Side-chain recognition of a Streptomyces acyl carrier protein

The target was an acyl carrier protein from Streptomyces, with the sequence: MSDTTRSADLRDVMGQVLGVDASELADDFGPNQVATWTSLKHLELVVSLEEVYGVSLTQQDVRAMRSVAAVREILAGHGVTA

The starting minibinder had the sequence: PSREFREAVREFFREELGKLPEEDFRGDEPSDETLDKILPILNEMYKKLSTPEERREALKILIEAIKERIREVNA

Here is the predicted structure of the unmutated complex.
Amino acid sequence: MSDTTRSADLRDVMGQVLGVDASELADDFGPNQVATWTSLKHLELVVSLEEVYGVSLTQQDVRAMRSVAAVREILAGHGVTA
Amino acid sequence: PSREFREAVREFFREELGKLPEEDFRGDEPSDETLDKILPILNEMYKKLSTPEERREALKILIEAIKERIREVNA
């Protein structure tokens, strides 16, 4: 019997914050590729990631969130597979 | 977090954001350069806080303070 309590999909979470469909977020996309990924949205994204995944992101983590792939790696460092 | 906590955090961010030039808040959004100035301010607050819950609440208050500052500068 598989565990059906799914972790939230990262691109769905990010898409909701950035106002884009998850399919528009390639792994190497960052603020230069996603026009809505502004500095203020960056901070809103930090709040959403912490709330959804139950993690506490450091200032170093926040600075390193420069692409979808980077966010995934940061979450993995906190024990989250998204 | 108590009302006193929230007020103290808001006052800290209002003071620190007030030290930045109004140009950093001109327009619809802070620039990447402005974000680079704001993150150290957040870190200074984080050093004063003990729990992840307090830190997340402080970040929410910072976001609100930035939005308020943008509205003030662009009014």

All structures and binding changes described here were computed by prediction, not measured.

The first step, Lys60→Glu in the binder's third helix, gave a poorer predicted binder. Lysine had rested against the target's Val47 and formed a salt bridge with its Glu51. Glutamate still touched the valine but set one negative charge beside another, a likely source of repulsion. The binder's Arg56 also lost its links to the target's Glu50 and Val55. The starting design remained the incumbent.

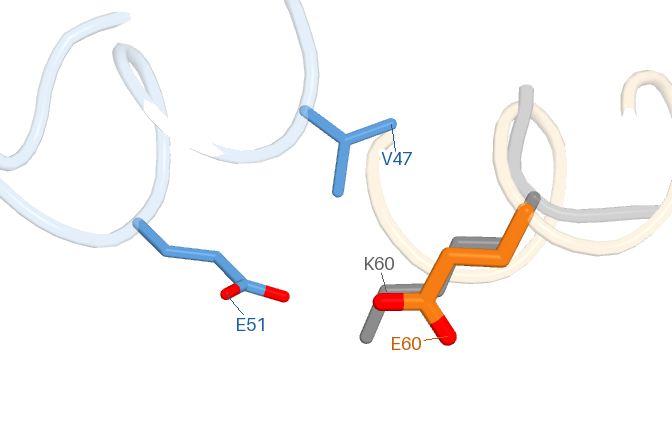
Lys60→Glu beside the target's Val47 and Glu51, with the old side chain gray, the new one orange and target residues blue. Only one of the repeated predictions is pictured each time, with dashes for its possible hydrogen bonds; the text follows the consensus of the predictions, so the two can differ.

Leu59→Thr, in the same helix, was predicted to bind more weakly and was dropped. Leucine had spanned a hydrophobic patch formed by the target's Leu43, Val46 and Val47, whereas the shorter, more polar threonine reached only Val47. Reduced nonpolar burial probably contributed, as did the loss of the salt bridge and hydrogen bond made by the binder's Arg56.

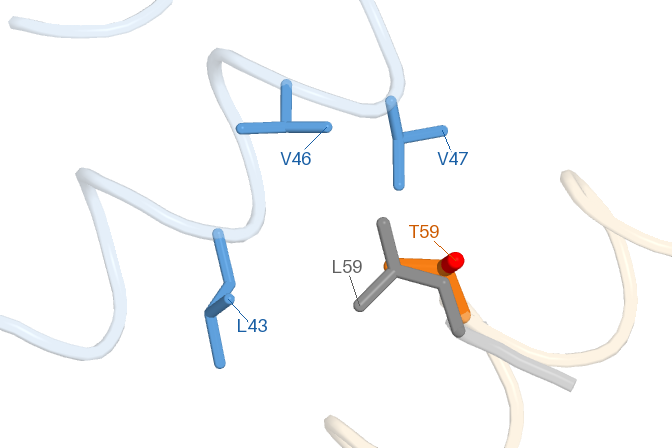
Leu59→Thr with the target's Leu43, Val46 and Val47.

Ile63→Tyr came out far behind the incumbent in the prediction. Isoleucine, also in the third helix, had fitted against the target's Leu43 and Glu44. The tyrosine variant could not be placed reliably on the target, so its contacts could not be read. The ring may have been too bulky for a closely fitted site.

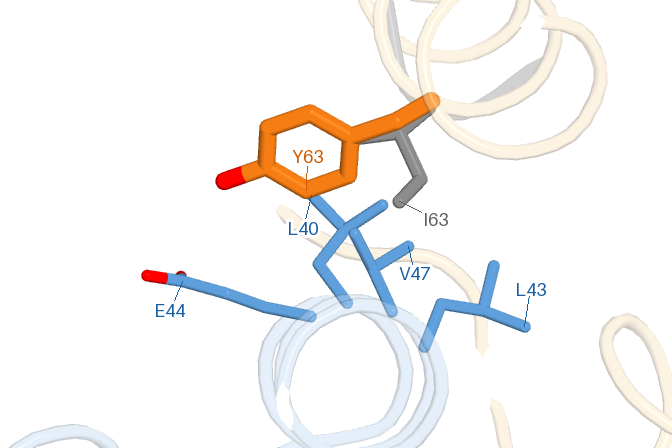
Ile63→Tyr with the target's Leu40, Leu43, Glu44 and Val47.

Arg56→Trp, near the start of that helix, was expected to reduce affinity and was not kept. Tryptophan preserved the contacts with the target's Glu50 and Glu51 and the hydrogen bond to its Val55 backbone, and it also reached the target's Gly54. Being neutral, however, it could not replace the salt bridge to Glu50. On this acidic surface, charge pairing appeared to be worth more than a broad ring.

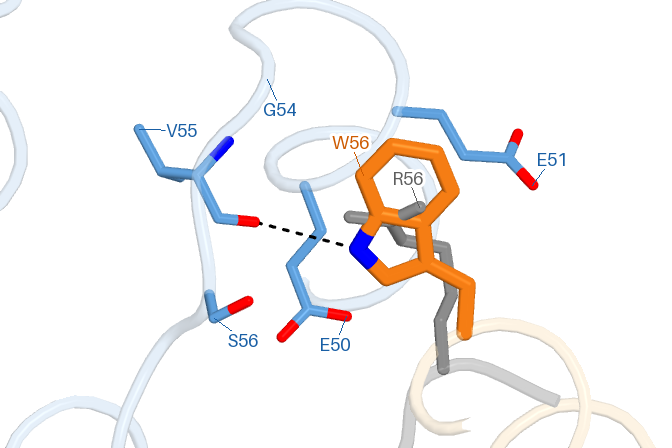
Arg56→Trp with the target's Glu50, Glu51, Gly54, Val55 and Ser56.

The next step combined Arg26→Lys and Glu29→Asn in the loop before the binder's second helix, and yielded a better predicted binder. Neither residue at position 26 made lasting contact with the target. Asn29, like the glutamate before it, hydrogen-bonded to the target's Thr38 and lay against Thr38 and Leu40, while the binder's Asp32 gave up a hydrogen bond to the target's Ser39. These contacts did not explain the gain, and neither mutation could be credited alone. The double mutant became the incumbent.

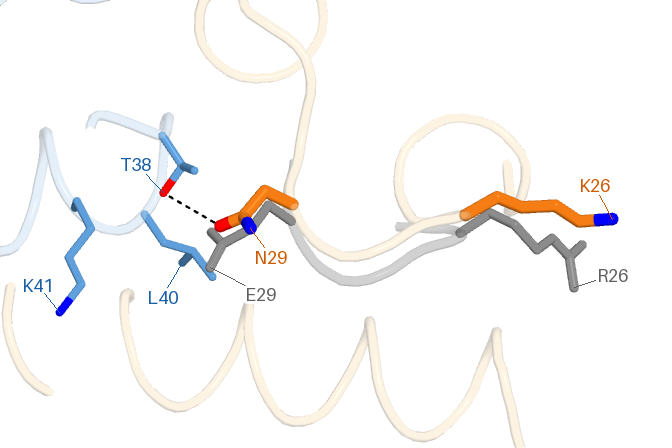
Glu29→Asn and Arg26→Lys with the target's Thr38, Leu40 and Lys41.

Asp36→Arg and Leu42→Ile, made together in the second helix, were predicted to be damaging. Aspartate had grazed the target's Arg63, but arginine found no stable partner, perhaps because the like charges kept apart. Ile42 made fuller contact with the target's Gln59 than leucine had, while the binder's Arg56 lost its hydrogen bond to the target backbone. The cost could not be divided between the mutations, and both were discarded.

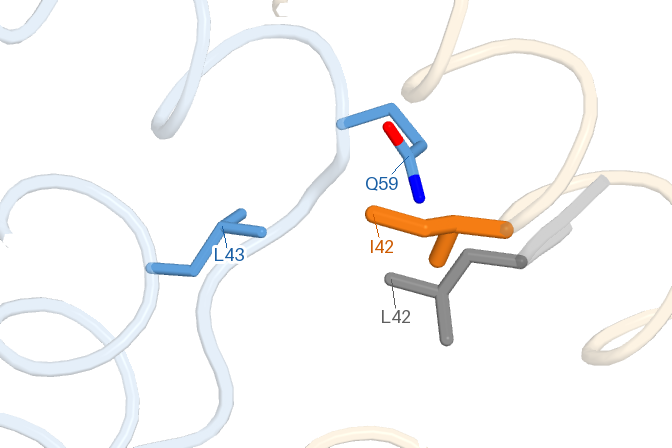
Leu42→Ile with the target's Leu43 and Gln59.

Ile63→Val produced a much poorer predicted binder, leaving the incumbent in place. Valine, smaller by one methylene group, kept the contact with the target's Leu43 but no longer reached its Glu44. The binder's Arg56 also lost its salt bridge and hydrogen bond. Taken with the tyrosine result, this suggested a site with little tolerance for either a larger or a smaller side chain.

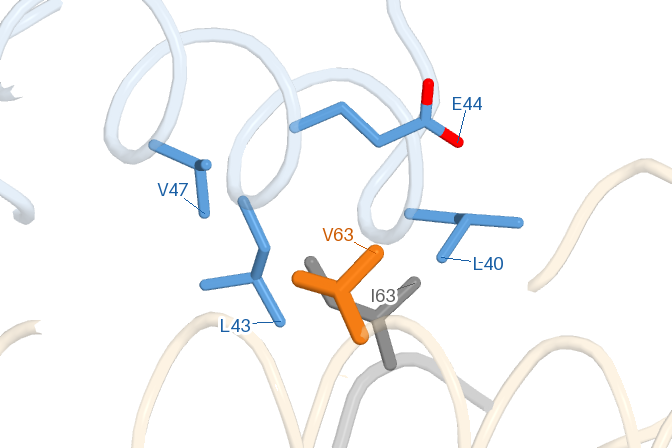
Ile63→Val with the target's Leu40, Leu43, Glu44 and Val47.

Asn29→Glu, a reversion, was paired with Pro52→Ala in the third helix, and the variant was predicted to bind more weakly. Glutamate retained the loop's contacts and added a hydrogen bond to the backbone of the target's Leu40. Alanine, like proline, only brushed the target's Ser56, but the binder's Arg56 again lost its hydrogen bond. The result was compatible with a preference for Asn29, although removing a proline could equally have disturbed the helix. Neither mutation was retained.

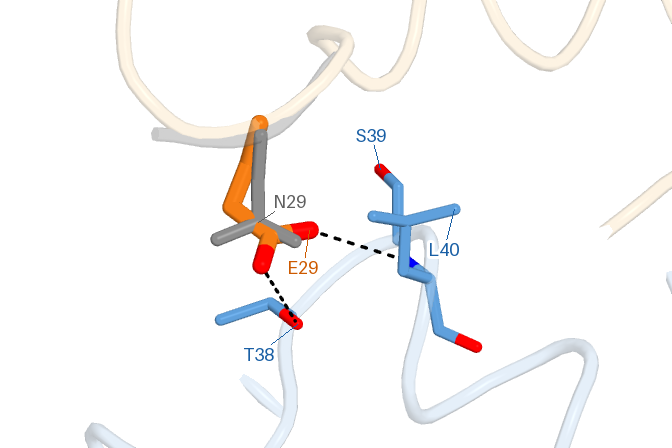
Asn29→Glu with the target's Thr38, Ser39 and Leu40.

Asn43→Asp, in the second helix, was predicted to be tolerated, with no clear change in binding. Aspartate sat more closely against the target's Gln59 than asparagine had, but formed no salt bridge. A new charge without an opposite partner apparently offered little, and the incumbent kept its asparagine.

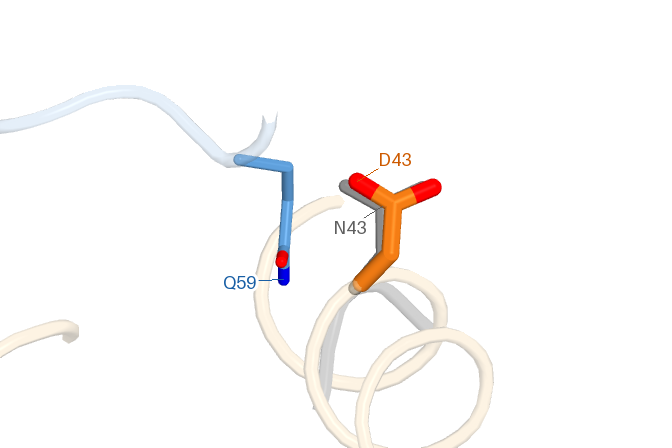
Asn43→Asp beside the target's Gln59.

Leu39→Val, one turn earlier, came out behind in the prediction and was set aside. Leucine had lain against the target's Gln59, Val62 and Arg63, none of which valine held consistently. The binder's Leu35 and Leu59 also lost touch with the target's Leu43. Valine was probably too short for this site, and a new hydrogen bond from the binder's Asn43 to the target's Gln59 did not compensate.

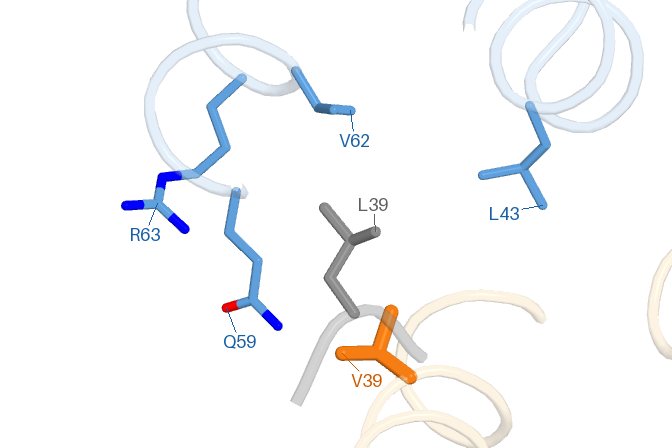
Leu39→Val with the target's Leu43, Gln59, Val62 and Arg63.

Leu59→Met was expected to lower affinity and was not adopted. Methionine covered the same target residues as leucine, namely Leu43, Val46 and Val47, and the only contact lost was the hydrogen bond from the binder's Arg56. Since both threonine and methionine fell short, the patch may have favored the particular size and branched shape of leucine over hydrophobicity alone.

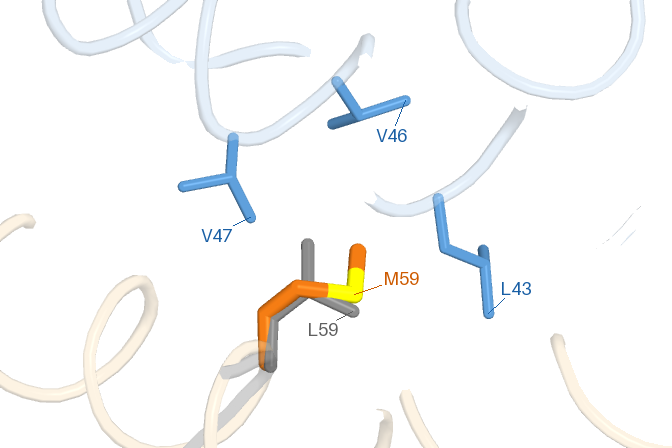
Leu59→Met with the target's Leu43, Val46 and Val47.

Leu39→Asp was predicted to be severely damaging, and the incumbent stood. Aspartate formed a salt bridge with the target's Arg63 but surrendered leucine's close fit against Gln59, Val62 and Arg63. Burying a carboxylate means stripping away its water, and the ion pair probably repaid neither that cost nor the lost nonpolar contact.

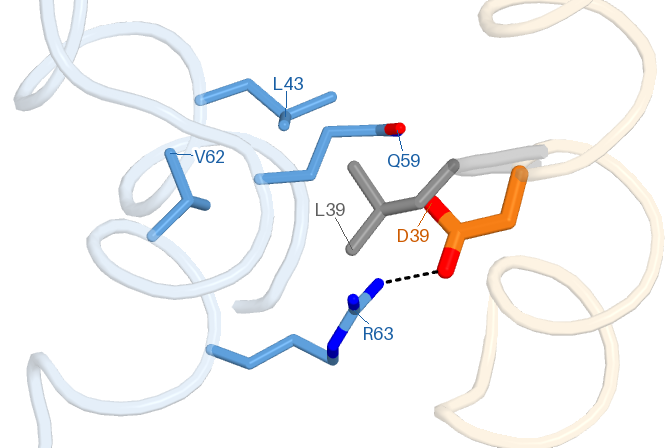
Leu39→Asp with the target's Leu43, Gln59, Val62 and Arg63.

Asp32→Trp, at the start of the second helix, was predicted to bind more tightly. Aspartate had made a salt bridge with the target's Arg66. Tryptophan instead settled among the target's Pro31, Trp37, Thr38, Ser39, His42 and Arg66. Its large indole ring seemed to fill a surface that the small acid had left mostly unused, outweighing the lost ion pair. This variant became the incumbent.

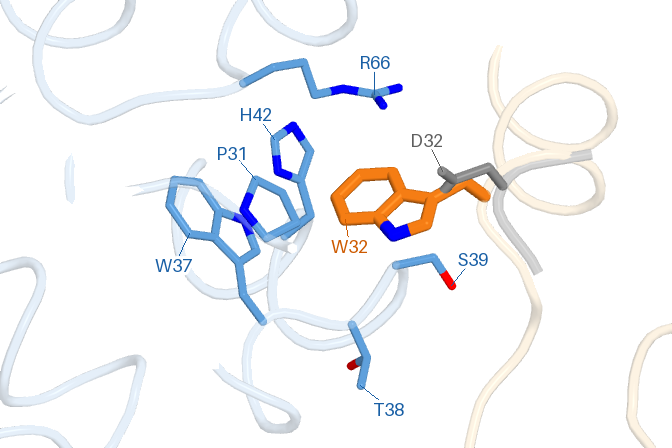
Asp32→Trp with the target's Pro31, Trp37, Thr38, Ser39, His42 and Arg66.

Pro40→Asp, further along that helix, was expected to enhance affinity. Proline had only skimmed the target's Gln59 and Arg63, whereas aspartate formed a salt bridge with Arg63. Unlike the acid at binder position 39, this one gained the pairing without removing a well-seated hydrophobic side chain, though Leu39 did slip away from the target's Gln59. Replacing proline may also have steadied the helix. Asp40 joined the incumbent.

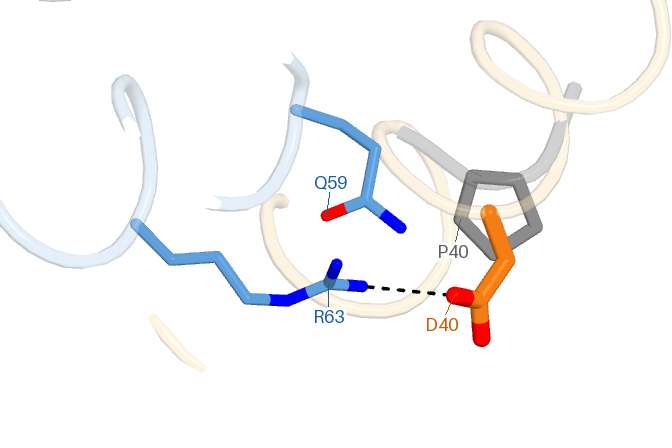
Pro40→Asp with the target's Gln59 and Arg63.

Trp32→Thr fell far behind in the prediction and was rejected. All of the ring's contacts disappeared, leaving threonine in only glancing contact with the target's Asn32. With both small side chains at this position faring worse than tryptophan, the broad aromatic surface was the likely source of its advantage.

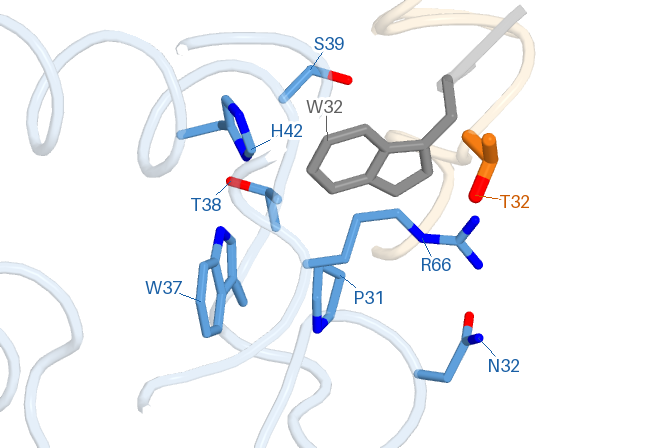
Trp32→Thr with the target's Pro31, Asn32, Trp37, Thr38, Ser39, His42 and Arg66.

Pro30→Trp in the loop and Lys60→Val in the third helix together made a poorer predicted binder. Trp30 kept the backbone hydrogen bond to the target's Ser39 and extended its contacts from Leu40 to Ser39 and Leu43, and the binder's Asp28 gained backbone hydrogen bonds to the target. However, the binder's Asn29 lost its bond to the target's Thr38, and Trp32 drew away from the target's Pro31 and Trp37. Val60 still touched the target's Val47 but could not pair with Glu51. Either the rearranged loop or the missing charge might have been responsible, and neither mutation was carried forward.

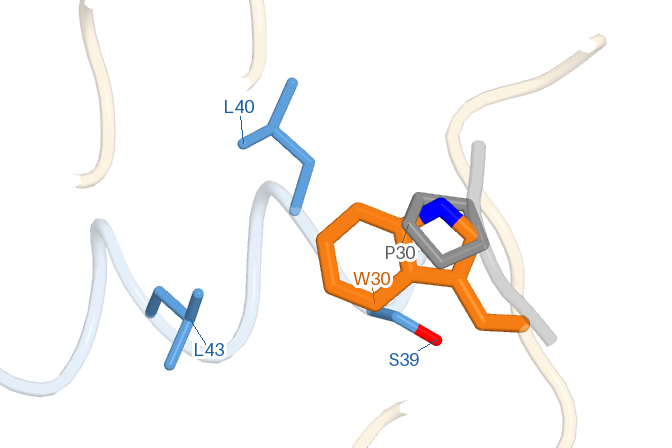
Pro30→Trp with the target's Ser39, Leu40 and Leu43.

Leu39→Ile came out about level with the incumbent in the prediction, so leucine stayed. Isoleucine maintained contact with the target's Val62 and Arg63 and also reached Gln59. Alongside the valine and aspartate results, this implied that the site called for a nonpolar side chain of leucine's size but was flexible about its branching.

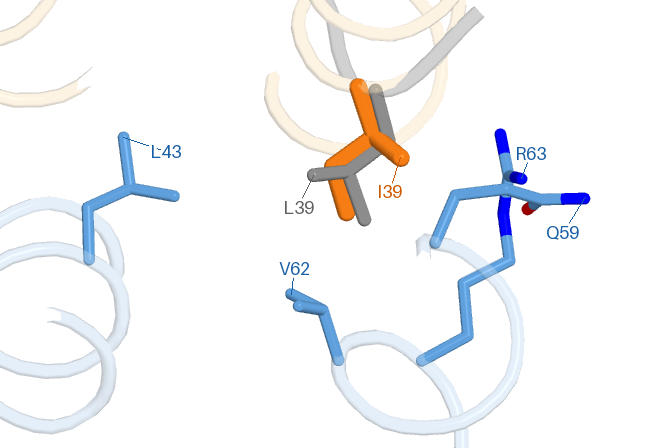
Leu39→Ile with the target's Leu43, Gln59, Val62 and Arg63.

Leu35→Pro and Asp40→Glu, both in the second helix, were together predicted to weaken binding greatly and were discarded. Leucine had nestled against the target's Ser39, His42 and Leu43, while proline scarcely reached Ser39. Glutamate failed to reproduce the salt bridge with the target's Arg63. The binder's loop also lost hydrogen bonds to the target's Thr38 and Ser39. Proline may have distorted the helix, but its effect could not be separated from that of the longer acid.

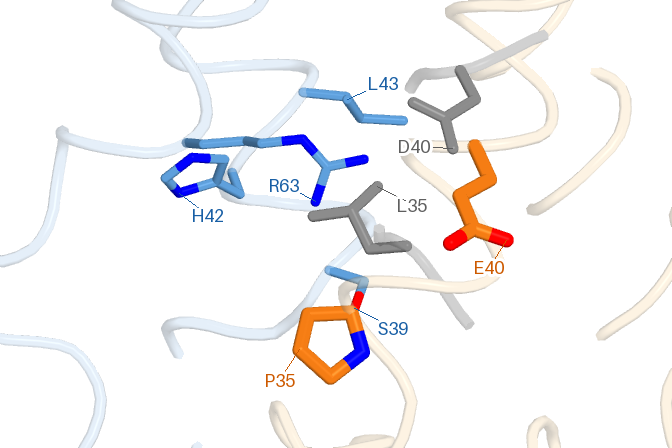
Leu35→Pro and Asp40→Glu with the target's Ser39, His42, Leu43 and Arg63.

Tyr46→Leu, late in the second helix, was predicted to bind more weakly and was not kept. Tyrosine had made only marginal contact with the target's Leu57, and leucine made none that persisted. The binder's Leu39 and Asp40 gained hydrogen bonds to the target's Gln59, but its Arg56 lost both the salt bridge and the hydrogen bond. The ring may therefore have acted indirectly, by helping to position the binder's helices.

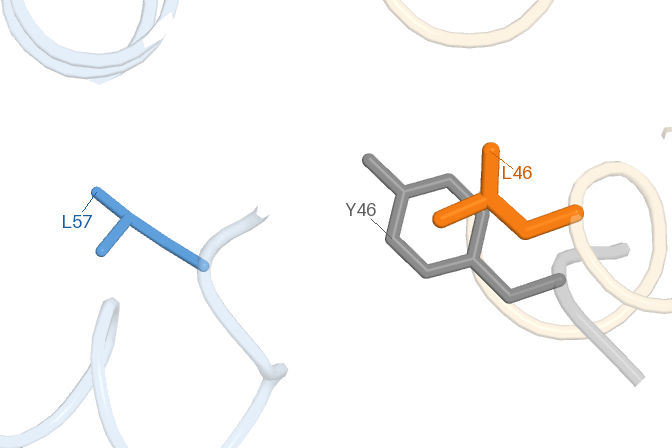
Tyr46→Leu near the target's Leu57.

The best design overall carried Arg26→Lys, Glu29→Asn, Asp32→Trp and Pro40→Asp. It was a far better predicted binder than the starting design, with a confidently modelled interface, and had the sequence: PSREFREAVREFFREELGKLPEEDFKGDNPSWETLDKILDILNEMYKKLSTPEERREALKILIEAIKERIREVNA

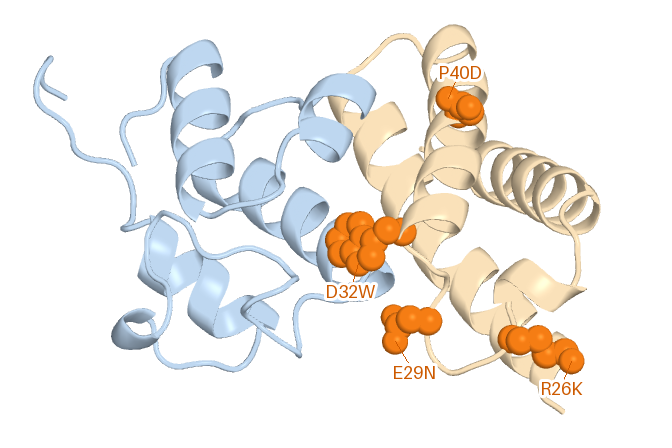
The whole final complex, with the target pale blue, the binder pale orange and the side chains that differ from the start as orange spheres.

Overall, the predictions favored a closely fitted hydrophobic center bordered by complementary charges. At the center, the binder's Leu35, Leu59 and Ile63 covered the target helix bearing His42, Leu43, Val46 and Val47, while leucine or isoleucine at binder position 39 met the target's Val62 and Arg63. Tryptophan at position 32 extended this surface toward the target's Trp37 and Arg66, and the loop residues Asn29 and Pro30 hydrogen-bonded to the target's Thr38 and Ser39. Around the edge, the favored arrangement set the binder's Arg56, Lys60 and Lys67 opposite the target's Glu50, Glu51 and Glu44, and its Asp36 and Asp40 opposite the target's Arg63.

The predictions disfavored shrinking the side chains at binder positions 32, 39, 59 and 63, putting a bulky ring at 63 or an acid at 39, and giving up the positive charge at 56 or 60. Changes elsewhere that dislodged the binder's Arg56 also fared poorly, so a new contact was best judged together with the existing ones it disturbed.